Designing a minibinder against a PD-(D/E)XK endonuclease-like protein

Our target was a protein from Actinomycetota containing a PD-(D/E)XK endonuclease-like domain. The site we examined spanned several of its strands, along with neighbouring helices and loops.

The target sequence, possibly one domain of the protein: MEDIATLIVHHLQSDDPLRPWADNLARTLNNASLLGHLEGFVDLIARVPNPDGSWRYVVVDYKTNNLTPTGEVPRVEHYGPENLAKAMGDHHYPLQALLYSVALHRYLRYRIPDYSPQVHLGGIAYLFLRGMAGPEVPQPNPSPWGVFSWRPPVALIEELCGLLHGQQSGRSEVPQ

The starting minibinder, 67 residues long: MSREEKLRALKLFARYFDAFFDPDASEDEKVSVHFVYSLKFRLEKNDDGKLVLKEVEVTEEWVDLNN

Folding the sequences together gives this model.
């Protein structure tokens, strides 16, 4: 577990919105017996065209978290980038995002001939549904209200994939 | 969340992110969504103390966002 935390901190820029989460991760993982088993499933992978005509694959994950303070009327500003980054860190969603990215990386490497993670991995979009607004609402930059997008560095995904040994995808394999 | 609710959220998402869609694409060439409803994995330590990622299952389904 500390190997994963060290790897993540090594690859994140100091100004990354997730850096505060990453800096505490070694302590959190070492102290949390509840993280002994992680299971995950991905509901949606969207295929989006690149400018050169190739495809980019984005993991989309739906979240129903209520970020509105108790007793207040819901507003889109409750789902701005600072509040989303805090919610991501509080729930360890970036760890989930990395595991999704590794699983997708293994799948696409098997499936796509000429696979390049730099080209084909589009990262993860977390859709905080309670904060998403209709087309009439002005959206902030760089992400709209309620959307947290993260593209983990490809080198991090590749090294994490090597650290997480296991069955290579291709056909179903029974885990040992 | 139901499949219909997920599709509605995805359509809303797509409307705000031209970066996910080629603006020059025809309606027939816009995002074809694959639902991977069972990409399951489990992290375990083996006897050597290495982390092992067990089991990956993928299902593909085309969804027309223009319905």

Every structure and binding change here was computed by a predictive model, not measured. At each step, a script mutated the parent sequence, meaning the best design so far.

1. The L39I variant's predicted engagement with the target remained steady. Position 39 lay in the binder's first strand, but neither version could be placed reliably on the target, so there were no contacts to interpret. The starting design remained the parent sequence.

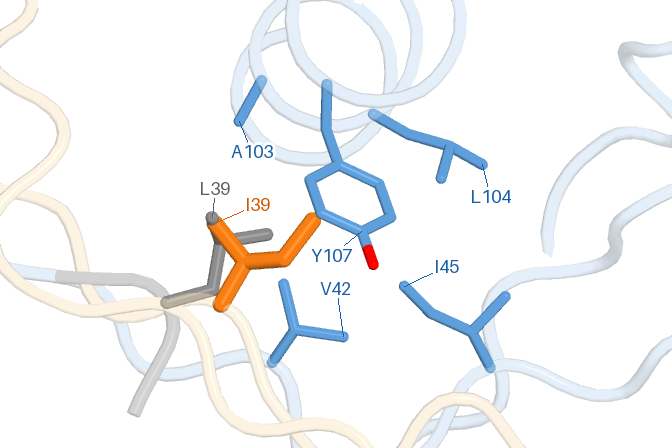
L39I near target Val42, Ile45 and Ala103, with the old side chain gray, the new one orange and target residues blue. Only one of the repeated predictions is pictured each time, with dashes for its possible hydrogen bonds; the text counts only contacts that most of the models share.

2. Provided F41Y and E55I were present, the binder's modelled hold tightened. A credible pose emerged, in which binder Tyr41, on the first strand, paired its backbone with target Gly40 and rested against Leu99, Tyr100 and Ala103. On the second strand, Ile55 met target Ala103 and Tyr107, a helical surface that plausibly suited it better than a charged glutamate. Both mutations were kept and shared the credit.

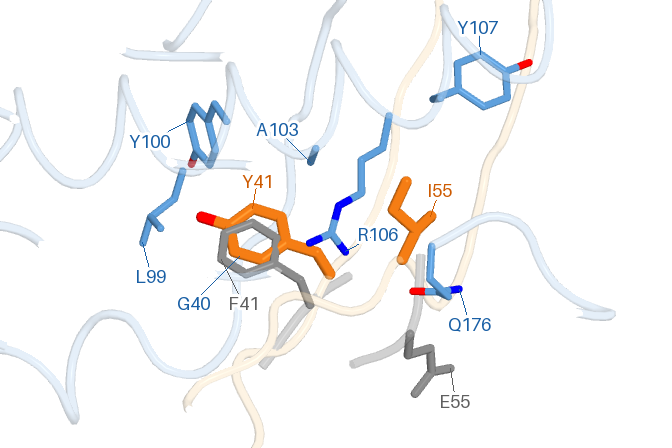
F41Y and E55I with target Gly40, Leu99, Tyr100, Ala103 and Tyr107.

3. With the parent sequence as the baseline, Y37I raised predicted affinity. This first-strand position kept its backbone hydrogen bond to target Ile45 and its packing against Ile45 and Tyr57, and now also reached Tyr107. Isoleucine favors strands, and its compact shape may have fitted better, although contacts also came and went elsewhere. Ile37 was carried forward.

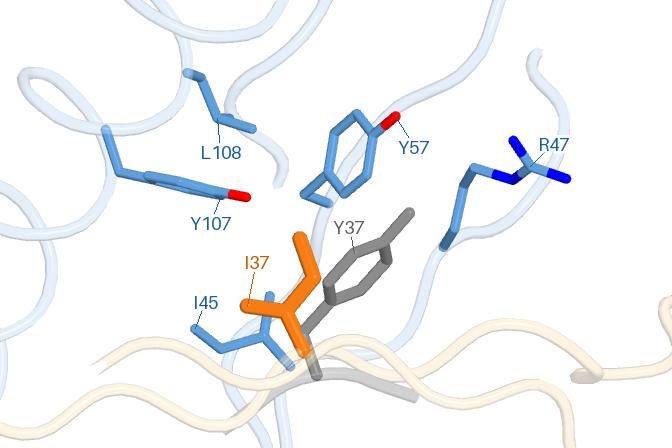
Y37I with target Ile45, Tyr57 and Tyr107.

4. With P23E and A25F, the binder was predicted to grip better. Neither loop position had touched the target consistently before. Now Glu23 lay against target Pro51 and formed a salt bridge with Arg56, while Phe25 covered target Val48 and Pro49. Charge pairing, nonpolar burial or both could explain the gain, and both mutations joined the parent sequence.

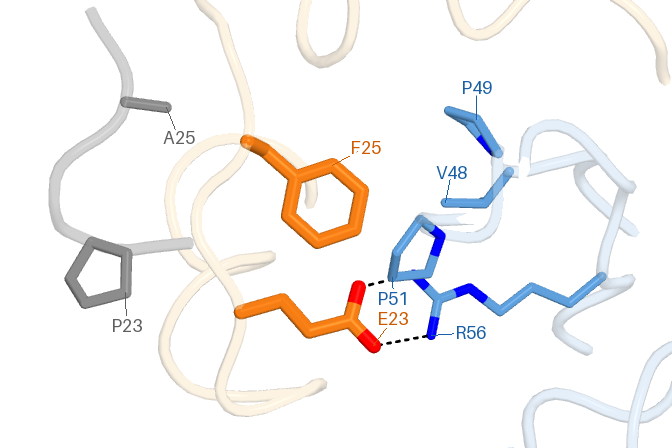
P23E and A25F with target Val48, Pro49, Pro51 and Arg56, the old binder overlaid on the new pose.

5. When the binder took on Y41R and L51E, the computed result was a large loss of binding. Arg41 retained most of the tyrosine's contacts, but brought a charge against target Leu99, Tyr100 and Ala103. On the second strand, Glu51 gave up the leucine's packing on target Leu164. Either charge may have been costly in these nonpolar surroundings, and the pair was dropped.

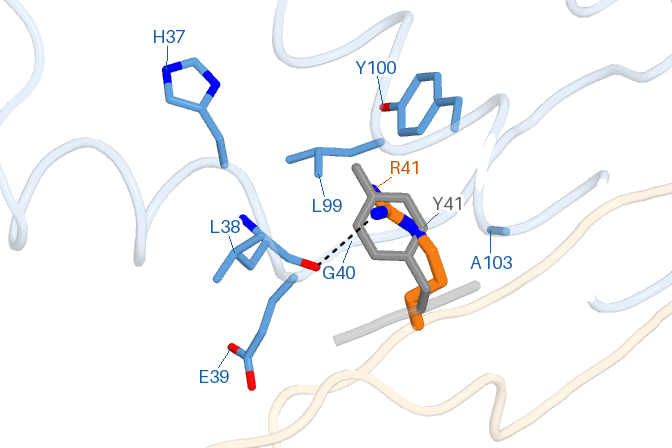
Y41R with target Leu38, Gly40, Leu99, Tyr100 and Ala103.

6. Introducing I37Y and Y41V lowered predicted affinity. Tyr37 gained a hydrogen bond to target Arg111, yet it reversed an earlier improvement. Val41 kept its backbone pairing and still touched target Tyr100, but no longer reached Leu99 or Ala103. Both changes may have contributed, and neither was kept.

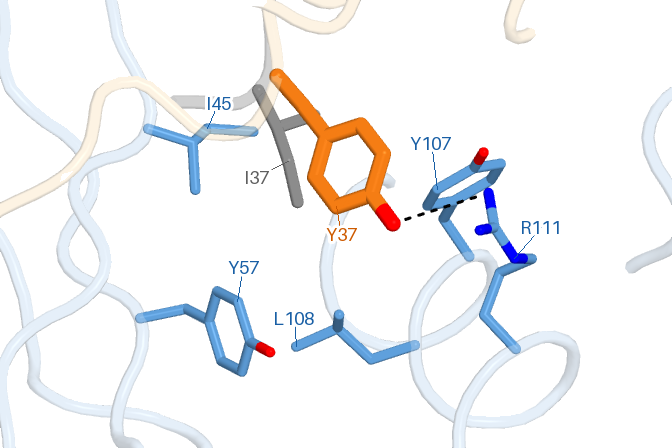
I37Y with target Ile45, Tyr57, Tyr107 and Arg111.

7. The L12I and E23K variant's predicted engagement faded sharply. In the binder's first helix, Ile12 touched target Met132 just as leucine had. Lys23 stayed against target Pro51 but lost the salt bridge to Arg56. That made the charge reversal the likelier cause, though it was not tested alone. The parent sequence stood.

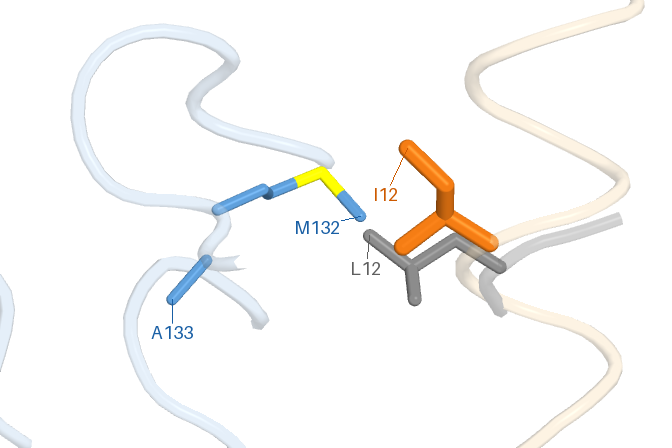
L12I with target Met132 and Ala133.

8. With L12E, L51Q and L53S present, the modelled hold loosened greatly. Glu12 still met target Met132, but Gln51 lost target Leu164. Ser53 surrendered the leucine's packing on target Leu99, Val102 and Ala103, along with a backbone bond to Leu164. Stripping nonpolar side chains from the second strand probably mattered, and the variant was discarded.

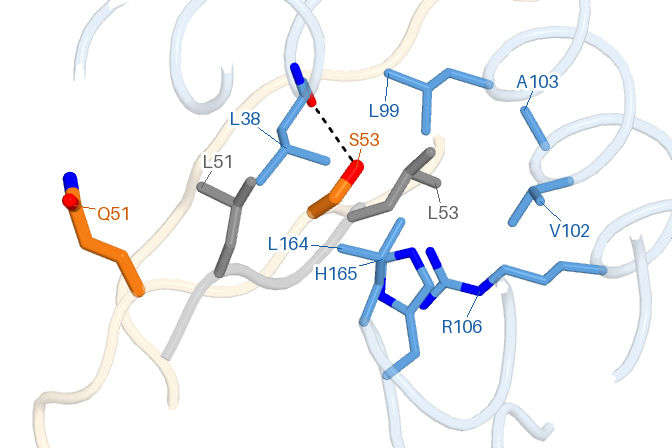
L51Q and L53S with target Leu99, Val102, Ala103 and Leu164.

9. Relative to the parent sequence, L10K, F35L and I37L lowered expected affinity substantially. Binder Leu10 had only grazed target Leu44 and Val60, and lysine made no lasting contact from that helix position. In the first strand, Leu35 lost the aromatic ring's contact with target Tyr57, while Leu37 kept isoleucine's partners. These contacts did not fully explain so large a drop, and all three mutations were rejected.

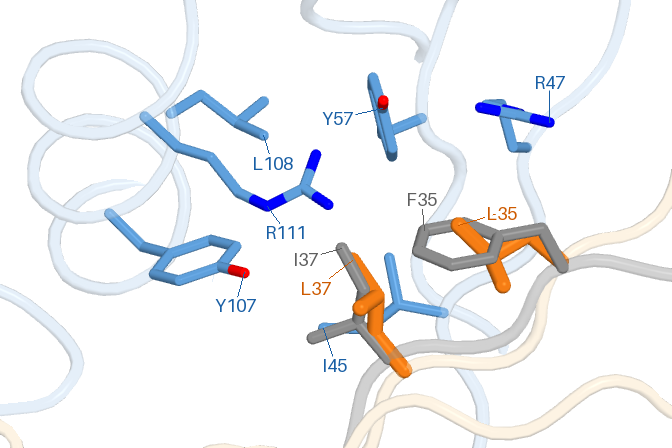
F35L and I37L with target Ile45, Arg47, Tyr57 and Tyr107.

10. With I37D, the binder was predicted to grip worse. Position 37 lost its nonpolar contacts and its backbone bond to target Ile45, ending up near the similarly charged target Asp43. Binder Phe35 also lost its backbone pairing with target Arg47. The aspartate seemed to have unsettled the strand's alignment, so Ile37 stayed.

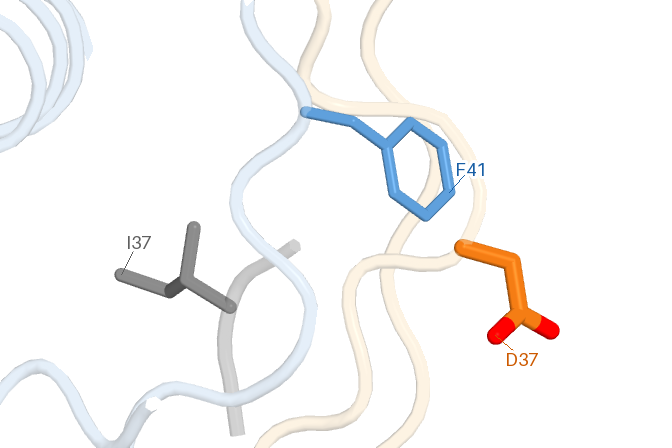
I37D with target Phe41, the old binder overlaid on the new pose.

11. When the binder took on Y16N and Y41F, computed binding was essentially unchanged. Asn16, in the first helix, lost the tyrosine's hydrogen bond to target Gln139 but still touched Pro144. Phe41 reproduced the contacts of Tyr41, suggesting that the ring mattered more than its hydroxyl. The parent sequence was retained.

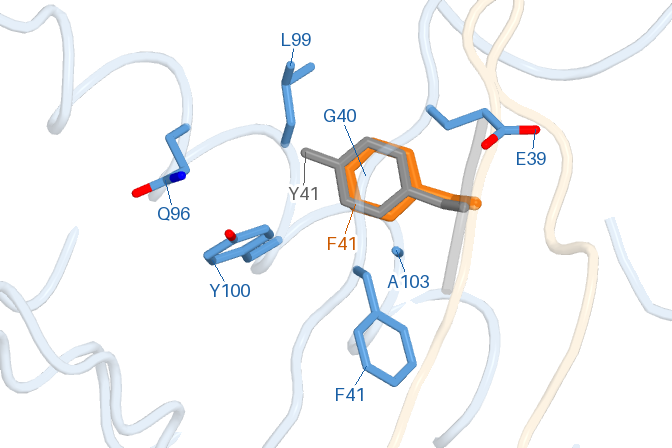
Y41F with target Gly40, Leu99, Tyr100 and Ala103.

12. Introducing L43Q, V52L and E60R into the binder's strands lowered predicted affinity steeply. Gln43 kept its backbone bond to target Leu38 but lost Leu99, while Leu52 still met target His165. Arg60 preserved a hydrogen bond to target Tyr107, but where glutamate had formed a salt bridge with target Arg111, like charges now faced each other. Repulsion and lost packing were both plausible causes, and nothing was carried forward.

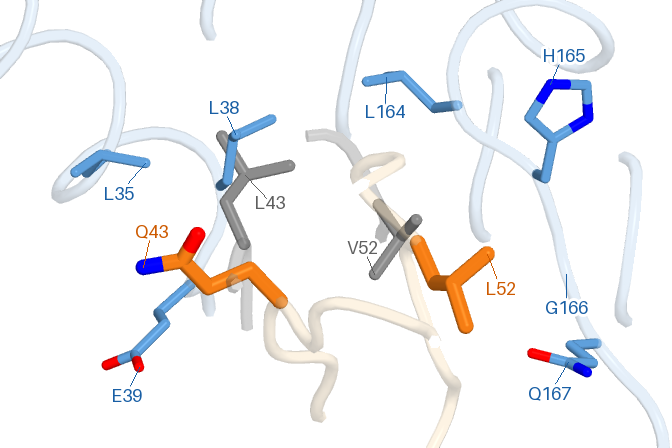
L43Q and V52L with target Leu35, Leu38 and His165.

13. The Y16N, F20I and L39I variant's predicted engagement intensified. Asn16 again let go of target Gln139, and nearby Ile20 traded target Val58, Ala125 and Ser149 for Val147. Ile39 kept target Val42 and Ala103 while adding Ile45, Leu104 and Tyr107, and binder Phe13 gained target Ala46 and Val48. The broader packing may have helped, but L39I alone had made no difference in the unsettled starting design, so no single mutation could be credited. All three entered the parent sequence.

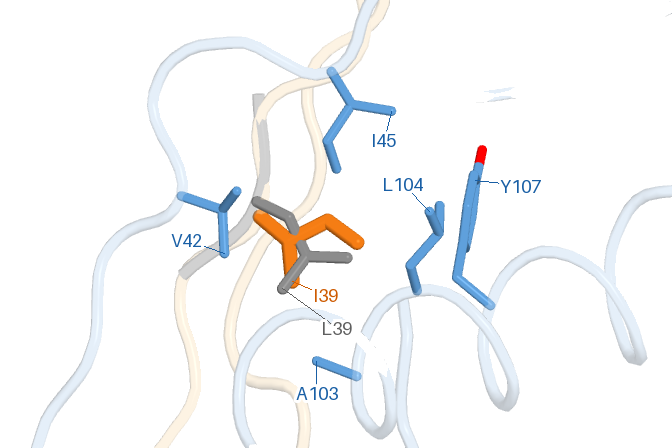
L39I with target Val42, Ile45, Ala103, Leu104 and Tyr107.

14. With N16Y, E29L and F35Y present, the modelled hold stayed about the same. Tyr16 added hydrogen bonds to the target backbone at Ala133 and Gly134, and Leu29, in the second helix, touched target Pro49 as glutamate had. Tyr35 exchanged packing on target Tyr57 for a hydrogen bond to Arg111. The new bonds may simply have replaced bonds to water, and the mutations were not kept.

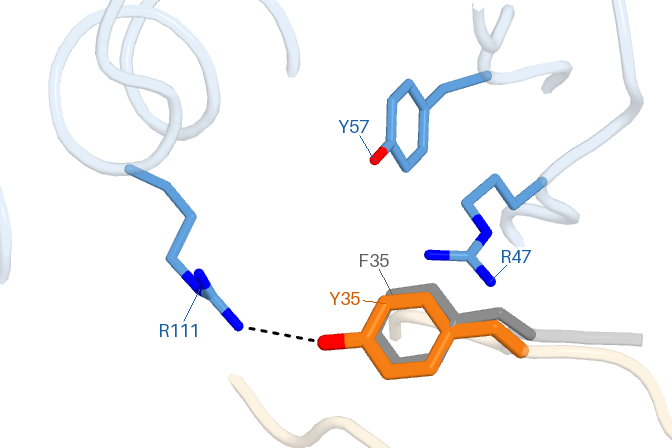
F35Y with target Arg47, Tyr57 and Arg111.

15. Against the parent sequence, A9I and V31A kept predicted affinity at baseline. In the first helix, Ile9 reached beyond target Tyr62 to Leu44 and Leu129, but binder Glu5 lost its hydrogen bond to that tyrosine. Position 31, in the second helix, made no consistent contact either way. Gains and losses may have cancelled, and the parent sequence stood.

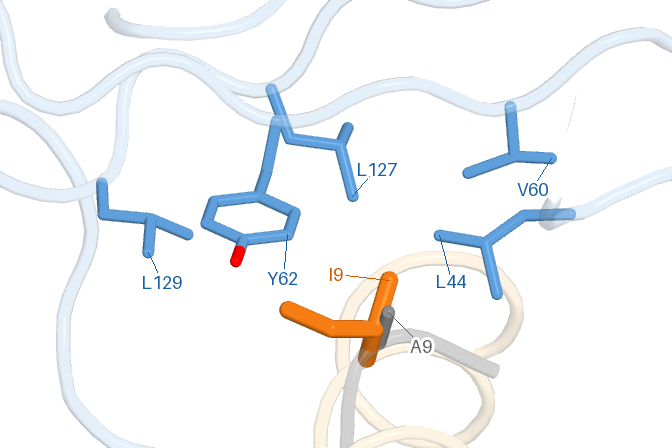
A9I with target Leu44, Tyr62 and Leu129.

The best design therefore came from step 13, carrying Y16N, F20I, P23E, A25F, Y37I, L39I, F41Y and E55I. It was predicted to bind far better than the start, with a confidently modelled interface.

Its sequence: MSREEKLRALKLFARNFDAIFDEDFSEDEKVSVHFVISIKYRLEKNDDGKLVLKIVEVTEEWVDLNN

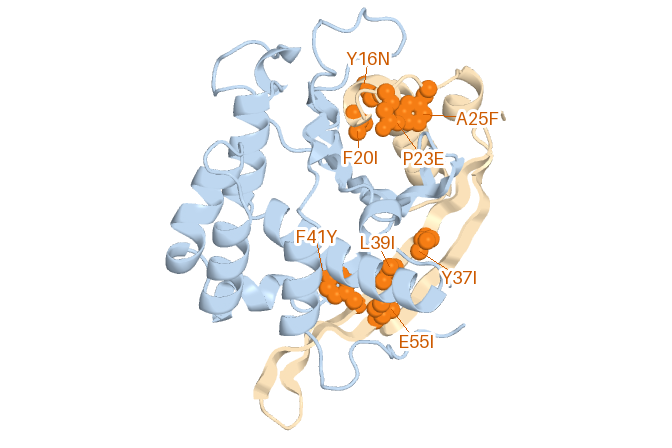
The final complex, with the target pale blue, the binder pale orange and side chains that differ from the start as orange spheres.

So what did this target want? The predictions favored a binder strand that paired its backbone with target Leu38, Gly40, Val42, Ile45 and Arg47. Along that strand, they favored aromatic rings at 35 and 41, isoleucine at 37 and, less certainly, isoleucine at 39 and leucine at 43. On the second strand, nonpolar Leu51, Leu53 and Ile55 covered the target's helices around Ala103, Tyr107 and Leu164.

Binder Phe13, Phe21 and Phe25 covered another patch around target Val48, while glutamates at 23 and 60 matched target Arg56 and Arg111. Binder position 16 appeared to accept either tyrosine or asparagine.

The predictions disfavored variants with positive charges facing those arginines, or with charged or small polar residues in place of the strands' nonpolar anchors. Most of these preferences were inferred from combined mutations, and the clearest individual evidence was for isoleucine over tyrosine or aspartate at position 37.